# Designing a nanobody against a DUF306 protein

The target is a DUF306 domain-containing protein from unclassified Acidobacteriota; this sequence may be just one domain of it.

Target: MNRLTRAAVLAAGLLLAAACDESLTRPSDIEGRTWRLVSLTRTGTASINVADPSRYTLRFADGGHVNVRSDCNTCGGAYSLTGTSFSIGALACTRAFCGDASLDADYTRALQTARSLARAGTELTIQCDGVVLRFQM

Starting nanobody: QVQLQESGGGLVQAGGSLRLSCAASGSISRFAVMGWYRQAPGKLRELVAAIFSDGSTFYADSVKGRFTISRDNAKNTVYLQMNSLKAEDTAVYYCNALEPGPGPDIDYWGQGTQVTVSS

A model of the two together, with the target as the first chain:
Amino acid sequence: MNRLTRAAVLAAGLLLAAACDESLTRPSDIEGRTWRLVSLTRTGTASINVADPSRYTLRFADGGHVNVRSDCNTCGGAYSLTGTSFSIGALACTRAFCGDASLDADYTRALQTARSLARAGTELTIQCDGVVLRFQM
Amino acid sequence: QVQLQESGGGLVQAGGSLRLSCAASGSISRFAVMGWYRQAPGKLRELVAAIFSDGSTFYADSVKGRFTISRDNAKNTVYLQMNSLKAEDTAVYYCNALEPGPGPDIDYWGQGTQVTVSS
Repeated sequence: MNRLTRAAVLAAGLLLAAACDESLTRPSDIEGRTWRLVSLTRTGTASINVADPSRYTLRFADGGHVNVRSDCNTCGGAYSLTGTSFSIGALACTRAFCGDASLDADYTRALQTARSLARAGTELTIQCDGVVLRFQM
Repeated sequence: QVQLQESGGGLVQAGGSLRLSCAASGSISRFAVMGWYRQAPGKLRELVAAIFSDGSTFYADSVKGRFTISRDNAKNTVYLQMNSLKAEDTAVYYCNALEPGPGPDIDYWGQGTQVTVSS
């Protein structure tokens, strides 16, 4: 194993793929913590800064389960994480209407298209189809 | 087809407690999530609490610390223990269950039970 780049080869989870440490993200690195959405960015548009990150959360539980708060709704589902490859199975969500200004639909739709995940310190980044989600611990 | 029947509503003074029950006509282990919703006159139906098949729970901010959702798989029943009730909790409370399917998920709703909190 090449010491200089092994942390860089399989991971980083950062699509930015800097020359920095390419850490493989393990489930234990993200489990048991509540991640709070701070921004949602669609390709080609300015980032949406989330006014209240505590209303858009992601928590990874034992056994490959994920708990989601999405404004006035909550969801559950299964996830898989291998290296930086990340996916969420079907999300089962409650059926409240959170108002026209809510990011509820945007957030849950993005999560269901997740393709990769990377943690850098207290920040978690998830790449989705045409959307990047950034979280803080 | 699963049917849901709520019970336990009624008139209670502020500061009091009620326990709502939602009995299902079949096994509740098949549901991905069951939840309690409420609707006050002139307001939209809002989520109060939910419980998922893995046992995890959710509470609306307005009820957190006062309400507890639980389930009894042997009795096919979900409960909502409501403590420290306030006038603002006055509403019709509905039980909901979500069944995953090969097509769209199927929602089941109860008929509702009235909770009235007097000051």

The target's site combines a strand surface, including Arg59, His65, Asn67, Arg69 and Thr74 to Gly77, with the loop from Ala90 to Phe97. The starting nanobody has no reliable modelled position on it.

All structures and binding effects here are computed, not measured. Each mutant is compared with the template, the best design so far. Numbering is sequential along each chain, not an antibody scheme.

## 1. CDR3, position 100

The predicted call for Pro100→Leu: binding is up. The binder now adopts a defined pose, with Leu100 grazing the target's Ala90, Leu91 and Ala92. Leucine probably suits this nonpolar stretch, and removing proline may also free the backbone. This mutant becomes the template.

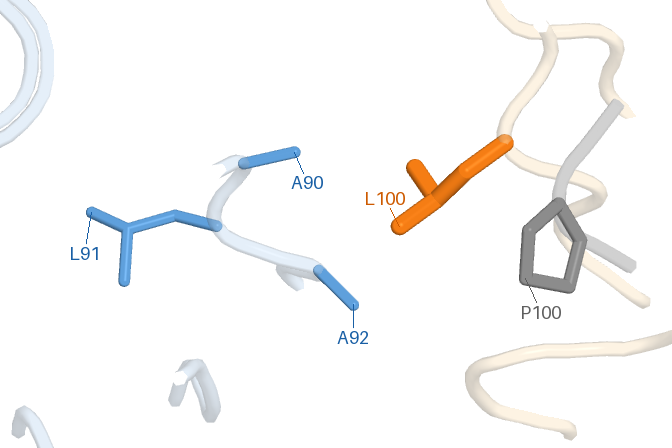
Pro100→Leu beside target Ala90, Leu91 and Ala92, with the old side chain gray, the new one orange and target residues blue. In every panel, a dashed line is a polar contact in that particular model; some don't hold up in repeat predictions, and the text doesn't count them.

## 2. CDR3, positions 100 and 107

Leu100→Ile with Asp107→Ile is predicted to be very detrimental to binding. No dependable pose remains. Asp107 had formed a salt bridge with target Arg95, which isoleucine cannot replace, and branching near the backbone may fit poorly at 100. Either swap could be responsible; neither is kept.

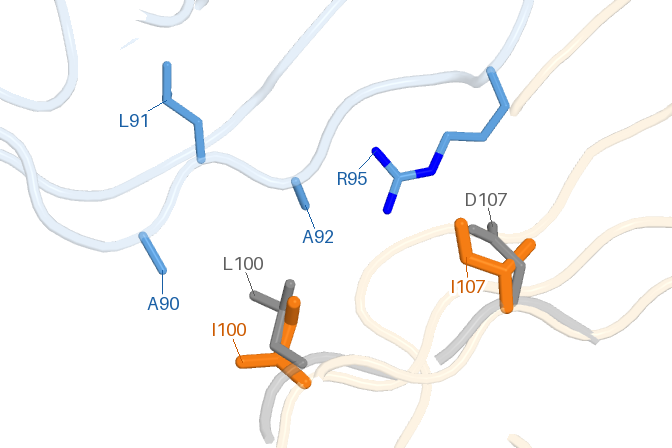
Leu100→Ile and Asp107→Ile laid onto the earlier pose, near target Ala90 to Ala92 and Arg95.

## 3. CDR3, positions 104 and 105

With Pro104→Glu and Asp105→Gln, modelled binding is stronger than the template's. Position 104 makes no lasting contact either way. Asp105 only brushed target Arg95, whereas Gln105 lies against Ala92, Cys93 and Arg95 and hydrogen-bonds to the Cys93 backbone, something its longer side chain and amide donor plausibly allow.

Elsewhere, binder Ser56, Phe58 and Asp61 gain contacts with target Asn67, Arg69 and Arg55, respectively, while some packing on Arg95 goes. Both swaps carry forward.

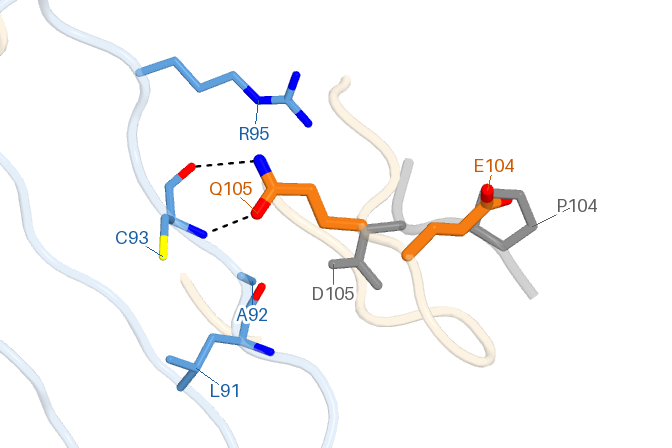
Pro104→Glu and Asp105→Gln near target Leu91 to Cys93 and Arg95, with the old binder laid onto the new pose.

## 4. CDR1, position 30

With Arg30→Ser in place, the binder is expected to bind worse. Neither side chain contacts the target consistently, so the contacts do not explain the loss. Arg30 stays.

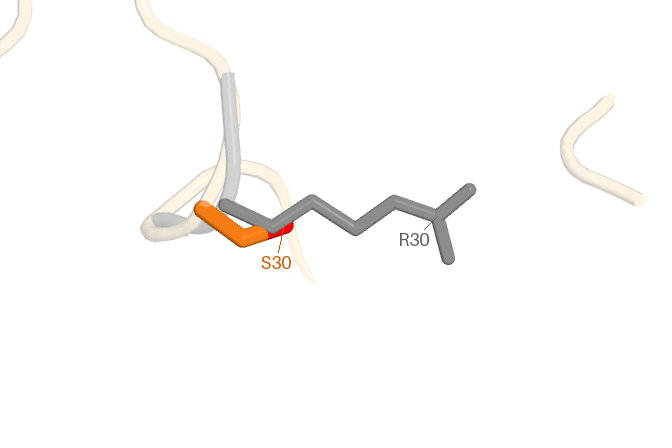
Arg30→Ser, with the old binder laid onto the new pose and no target residue close enough to draw.

## 5. CDR2 and CDR3, positions 54, 98 and 100

For Asp54→Met, Leu98→Pro and Leu100→Tyr, the computed call is flat. The pose shifts. Met54 rests on target His65, giving up aspartate's salt bridge to Arg59 and hydrogen bond to Asn67. Pro98 meets target Arg95 instead of Ala92 to Thr94, and Tyr100 lies on Ala92 and hydrogen-bonds to the Cys93 backbone. Gains and losses may cancel, and the template stands.

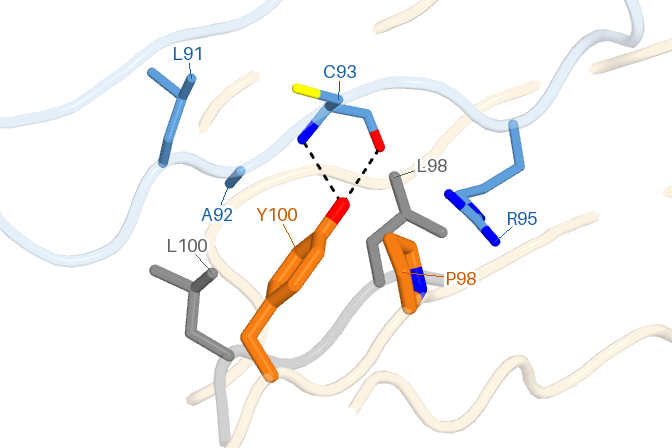
Leu98→Pro and Leu100→Tyr near target Leu91 to Cys93 and Arg95, with the old binder laid onto the new pose.

## 6. CDR3, position 98

Leu98→Thr is likely neutral for predicted binding. Leucine covered target Ala92, Cys93 and Thr94; the smaller threonine just reaches Cys93. New contacts from binder Gln105 and Asp107 to target Arg95 may compensate. The swap is not kept.

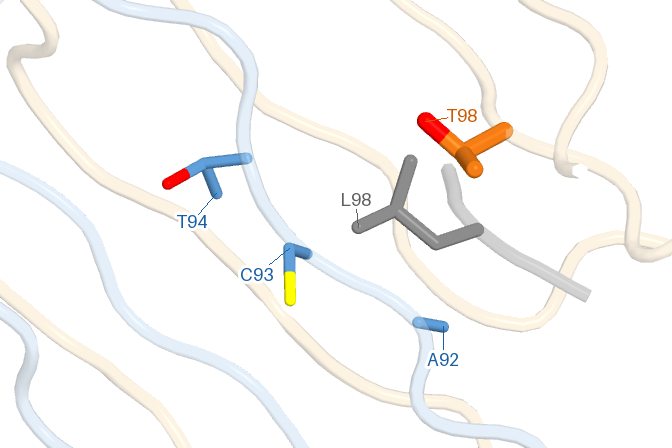
Leu98→Thr beside target Ala92, Cys93 and Thr94.

## 7. CDR3, position 98

The Leu98→Ile mutant is modelled as binding more strongly than the template. Isoleucine touches the same target stretch, Ala92 to Thr94, but more lightly, so the contacts offer no clear reason for the gain. Ile98 enters the template.

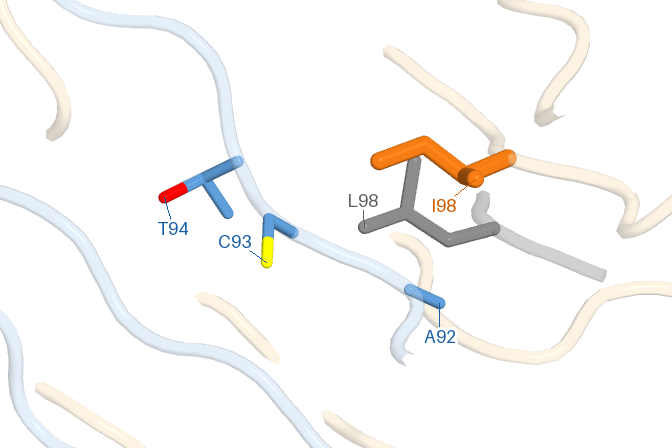
Leu98→Ile beside target Ala92, Cys93 and Thr94.

## 8. CDR2 and CDR3, positions 56, 98 and 99

With Ser56→Asp, Ile98→Leu and Glu99→Arg, the binder is predicted to bind better. Asp56 trades serine's hydrogen bond to target Asn67 for light contact with Arg59 and Asn67. Leu98 restores closer packing on target Ala92 to Thr94, while position 99 has no persistent contact before or after.

Binder Ala32 and Phe52 now pack against target Gly76 and Asn67, and Asp54 gains a salt bridge to Arg59, although binder Asp61 loses one to Arg69. Added negative charge plausibly suits this arginine-rich surface, but no single swap can be credited. All three carry forward.

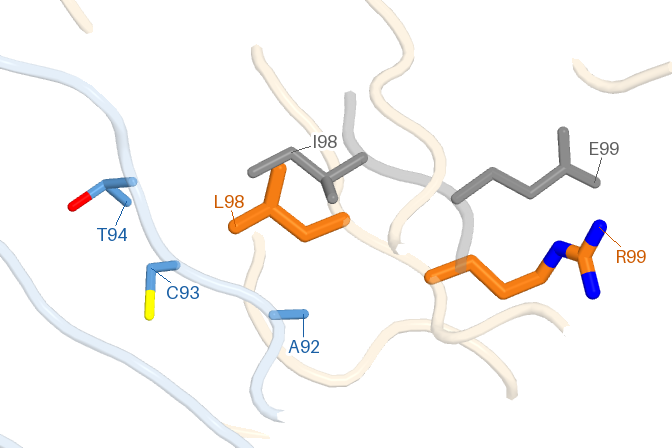
Ile98→Leu and Glu99→Arg, with target Ala92, Cys93 and Thr94.

## 9. CDR2, positions 54, 56 and 58

The predicted call for Asp54→Ser, Asp56→Glu and Phe58→Glu: binding is sharply down. Ser54 still hydrogen-bonds to target Asn67, and Glu56 takes over the Arg59 salt bridge. Glu58 keeps contact with target Arg69 but loses the ring's packing on Cys72 and Thr74, suggesting that charge is a poor substitute for nonpolar surface here. The template is unchanged.

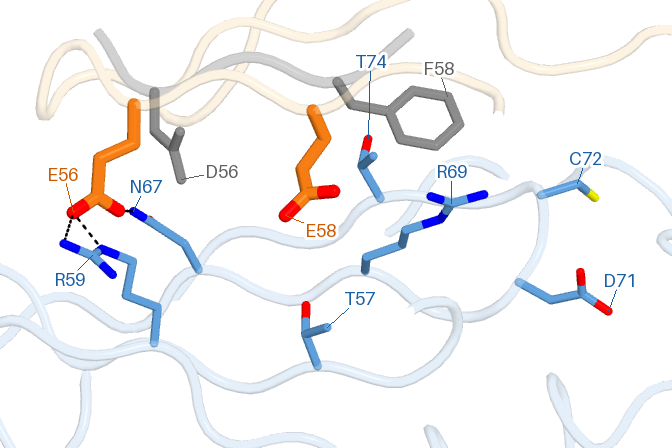
Asp56→Glu and Phe58→Glu near target Arg59, Asn67, Arg69, Cys72 and Thr74.

## 10. CDR3, position 105

Gln105→Asp is expected to be highly detrimental to binding. Aspartate forms a salt bridge with target Arg95, but gives up the packing on Ala92 and the hydrogen bond to the Cys93 backbone. Binder Ala32, Phe52 and Asp54 also lose contacts. This lone reversal suggests that glutamine's fit is worth more than the charge pair. Gln105 stays.

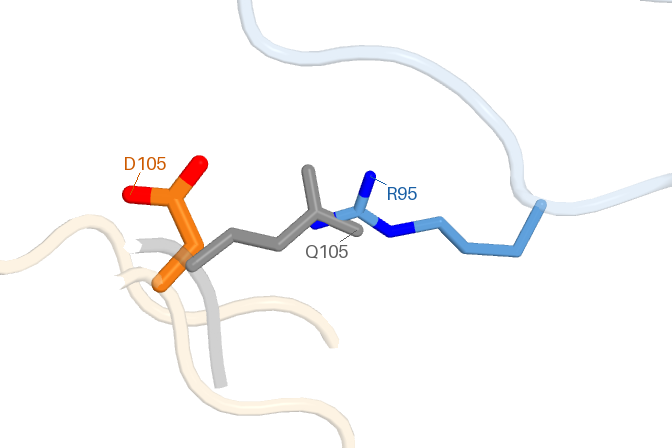
Gln105→Asp beside target Arg95, with the old binder laid onto the new pose.

## 11. CDR2 and CDR3, positions 54, 56 and 107

With Asp54→Val, Asp56→Glu and Asp107→Leu, computed binding is weaker than the template's. Val54 lies against target His65 and cannot make aspartate's polar contacts, though Glu56 picks up Arg59. Leu107 packs against target Arg95 without a salt bridge. Losing these acids may contribute, but their effects are not separable. The mutant is dropped.

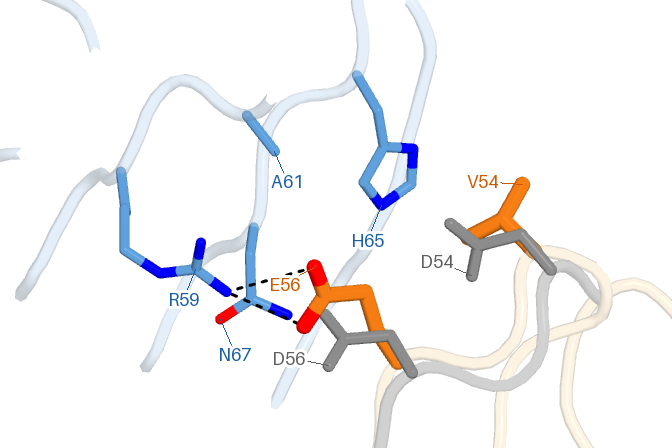
Asp54→Val and Asp56→Glu near target Arg59, His65 and Asn67, with the old binder laid onto the new pose.

## 12. CDR3, positions 100 and 105

Carrying Leu100→Pro and Gln105→Met, the binder is predicted to bind far worse. It no longer settles into a reliable pose. Proline removes the leucine that covered target Ala90 to Ala92, and methionine cannot donate glutamine's hydrogen bond to Cys93. Both losses may matter, and neither swap is kept.

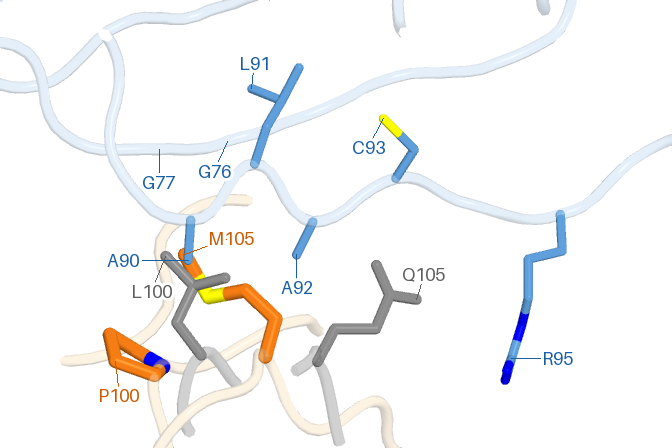
Leu100→Pro and Gln105→Met near target Ala90 to Cys93 and Arg95.

## 13. CDR2, positions 54, 56 and 58

For Asp54→Glu, Asp56→Glu and Phe58→Trp, the modelled call is steeply down. Glu54 lies against target His65 instead of bonding to Arg59 and Asn67, while Glu56 pairs with Arg59. Trp58 retains target Cys72 and Thr74 but loses Arg69. Charge and aromatic character are conserved, so the larger side chains may simply fit badly. The template stands.

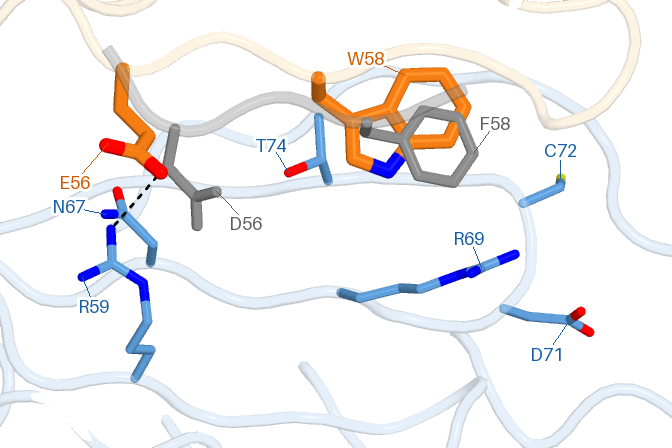
Asp56→Glu and Phe58→Trp near target Arg59, Asn67, Arg69, Cys72 and Thr74.

## 14. CDR1 and CDR2, positions 33 and 58

Val33→Tyr with Phe58→His is predicted to harm binding severely. Tyr33 leaves valine's partner, target Cys75, for Ala92 to Thr94 and hydrogen-bonds to the Cys93 backbone. His58 holds only target Thr74. Binder Ala32, Phe52 and Asp54 lose contacts too, so the new loop contacts may come at the expense of the strand surface. Neither swap is kept.

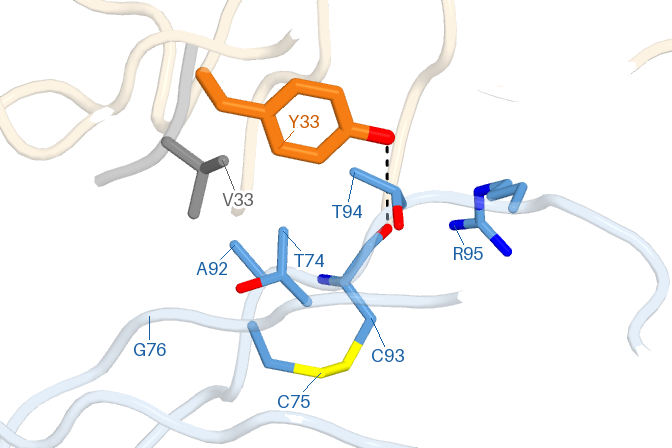
Val33→Tyr near target Thr74 to Gly76 and Ala92 to Arg95.

## 15. CDR2, position 56

The Asp56→Lys mutant has much weaker predicted binding than the template. Lysine only skims target Asn67, the pose moves, and binder Asp54 loses its salt bridge to target Arg59. Repulsion between lysine and that arginine is a plausible cause. Asp56 stays.

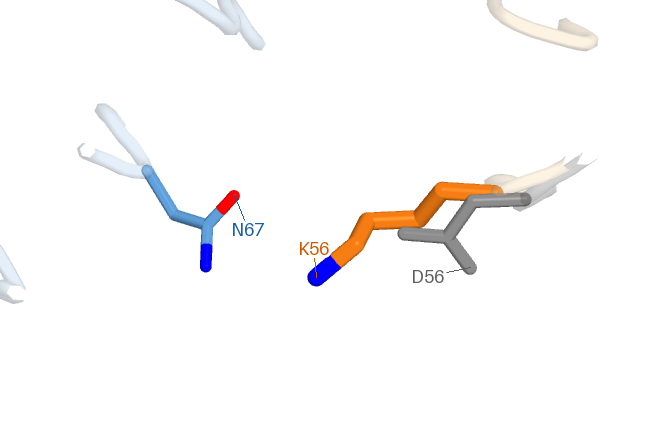
Asp56→Lys beside target Asn67, with the old binder laid onto the new pose.

## 16. CDR2, positions 53, 54 and 56

With Ser53→Asn, Asp54→Met and Asp56→Thr, the binder is expected to bind much worse. Position 53 loses its light touch on target His65, Met54 finds no stable partner, and Thr56 merely brushes Asn67. Met54 was tolerated in mutant 5, but with different accompanying swaps and a shifted pose. Here, removing both acids near target Arg59 may be costly. The mutant is dropped.

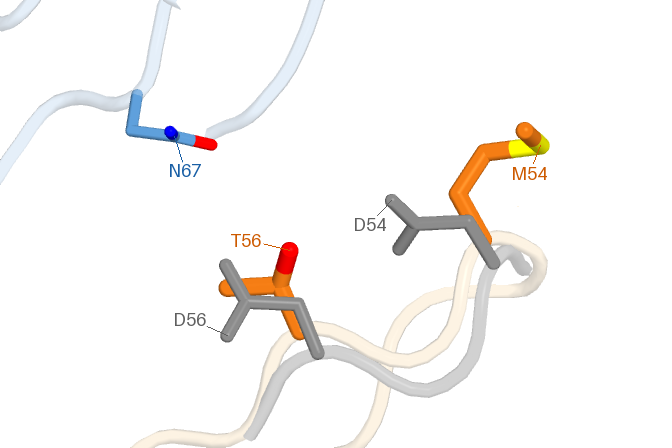
Asp54→Met and Asp56→Thr near target Asn67, with the old binder laid onto the new pose.

## The best design and what the target wants

Mutant 8 is the best overall, with a confidently modelled interface and far better predicted binding than the start. It carries Ser56→Asp, Glu99→Arg, Pro100→Leu, Pro104→Glu and Asp105→Gln.

Final nanobody: QVQLQESGGGLVQAGGSLRLSCAASGSISRFAVMGWYRQAPGKLRELVAAIFSDGDTFYADSVKGRFTISRDNAKNTVYLQMNSLKAEDTAVYYCNALRLGPGEQIDYWGQGTQVTVSS

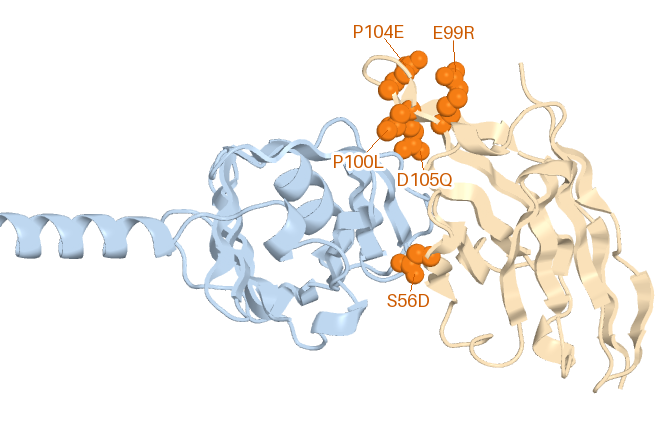
The final complex, with the target pale blue, the binder pale orange and side chains that differ from the start as orange spheres.

On the target's loop, the predictions favor leucine at binder position 100 against Ala90 to Ala92, glutamine at 105 for the Cys93 backbone, and leucine or isoleucine at 98. Binder Asp107 pairs with target Arg95, though it is never changed alone.

On the strands, they favor short acids at binder positions 54 and 56 near target Arg59, and phenylalanine at 58 against Arg69, Cys72 and Thr74. Binder Ala32, Val33 and Phe52 cover target Thr74 to Gly76, with framework Tyr37, Leu44, Leu47 and Asp61 adding further contacts.

The predictions argue against proline at binder position 100, aspartate at 105, lysine at 56 and serine at 30. Every combination replacing Phe58 also fares poorly. A new salt bridge is not enough when the surrounding packing and hydrogen bonds are lost.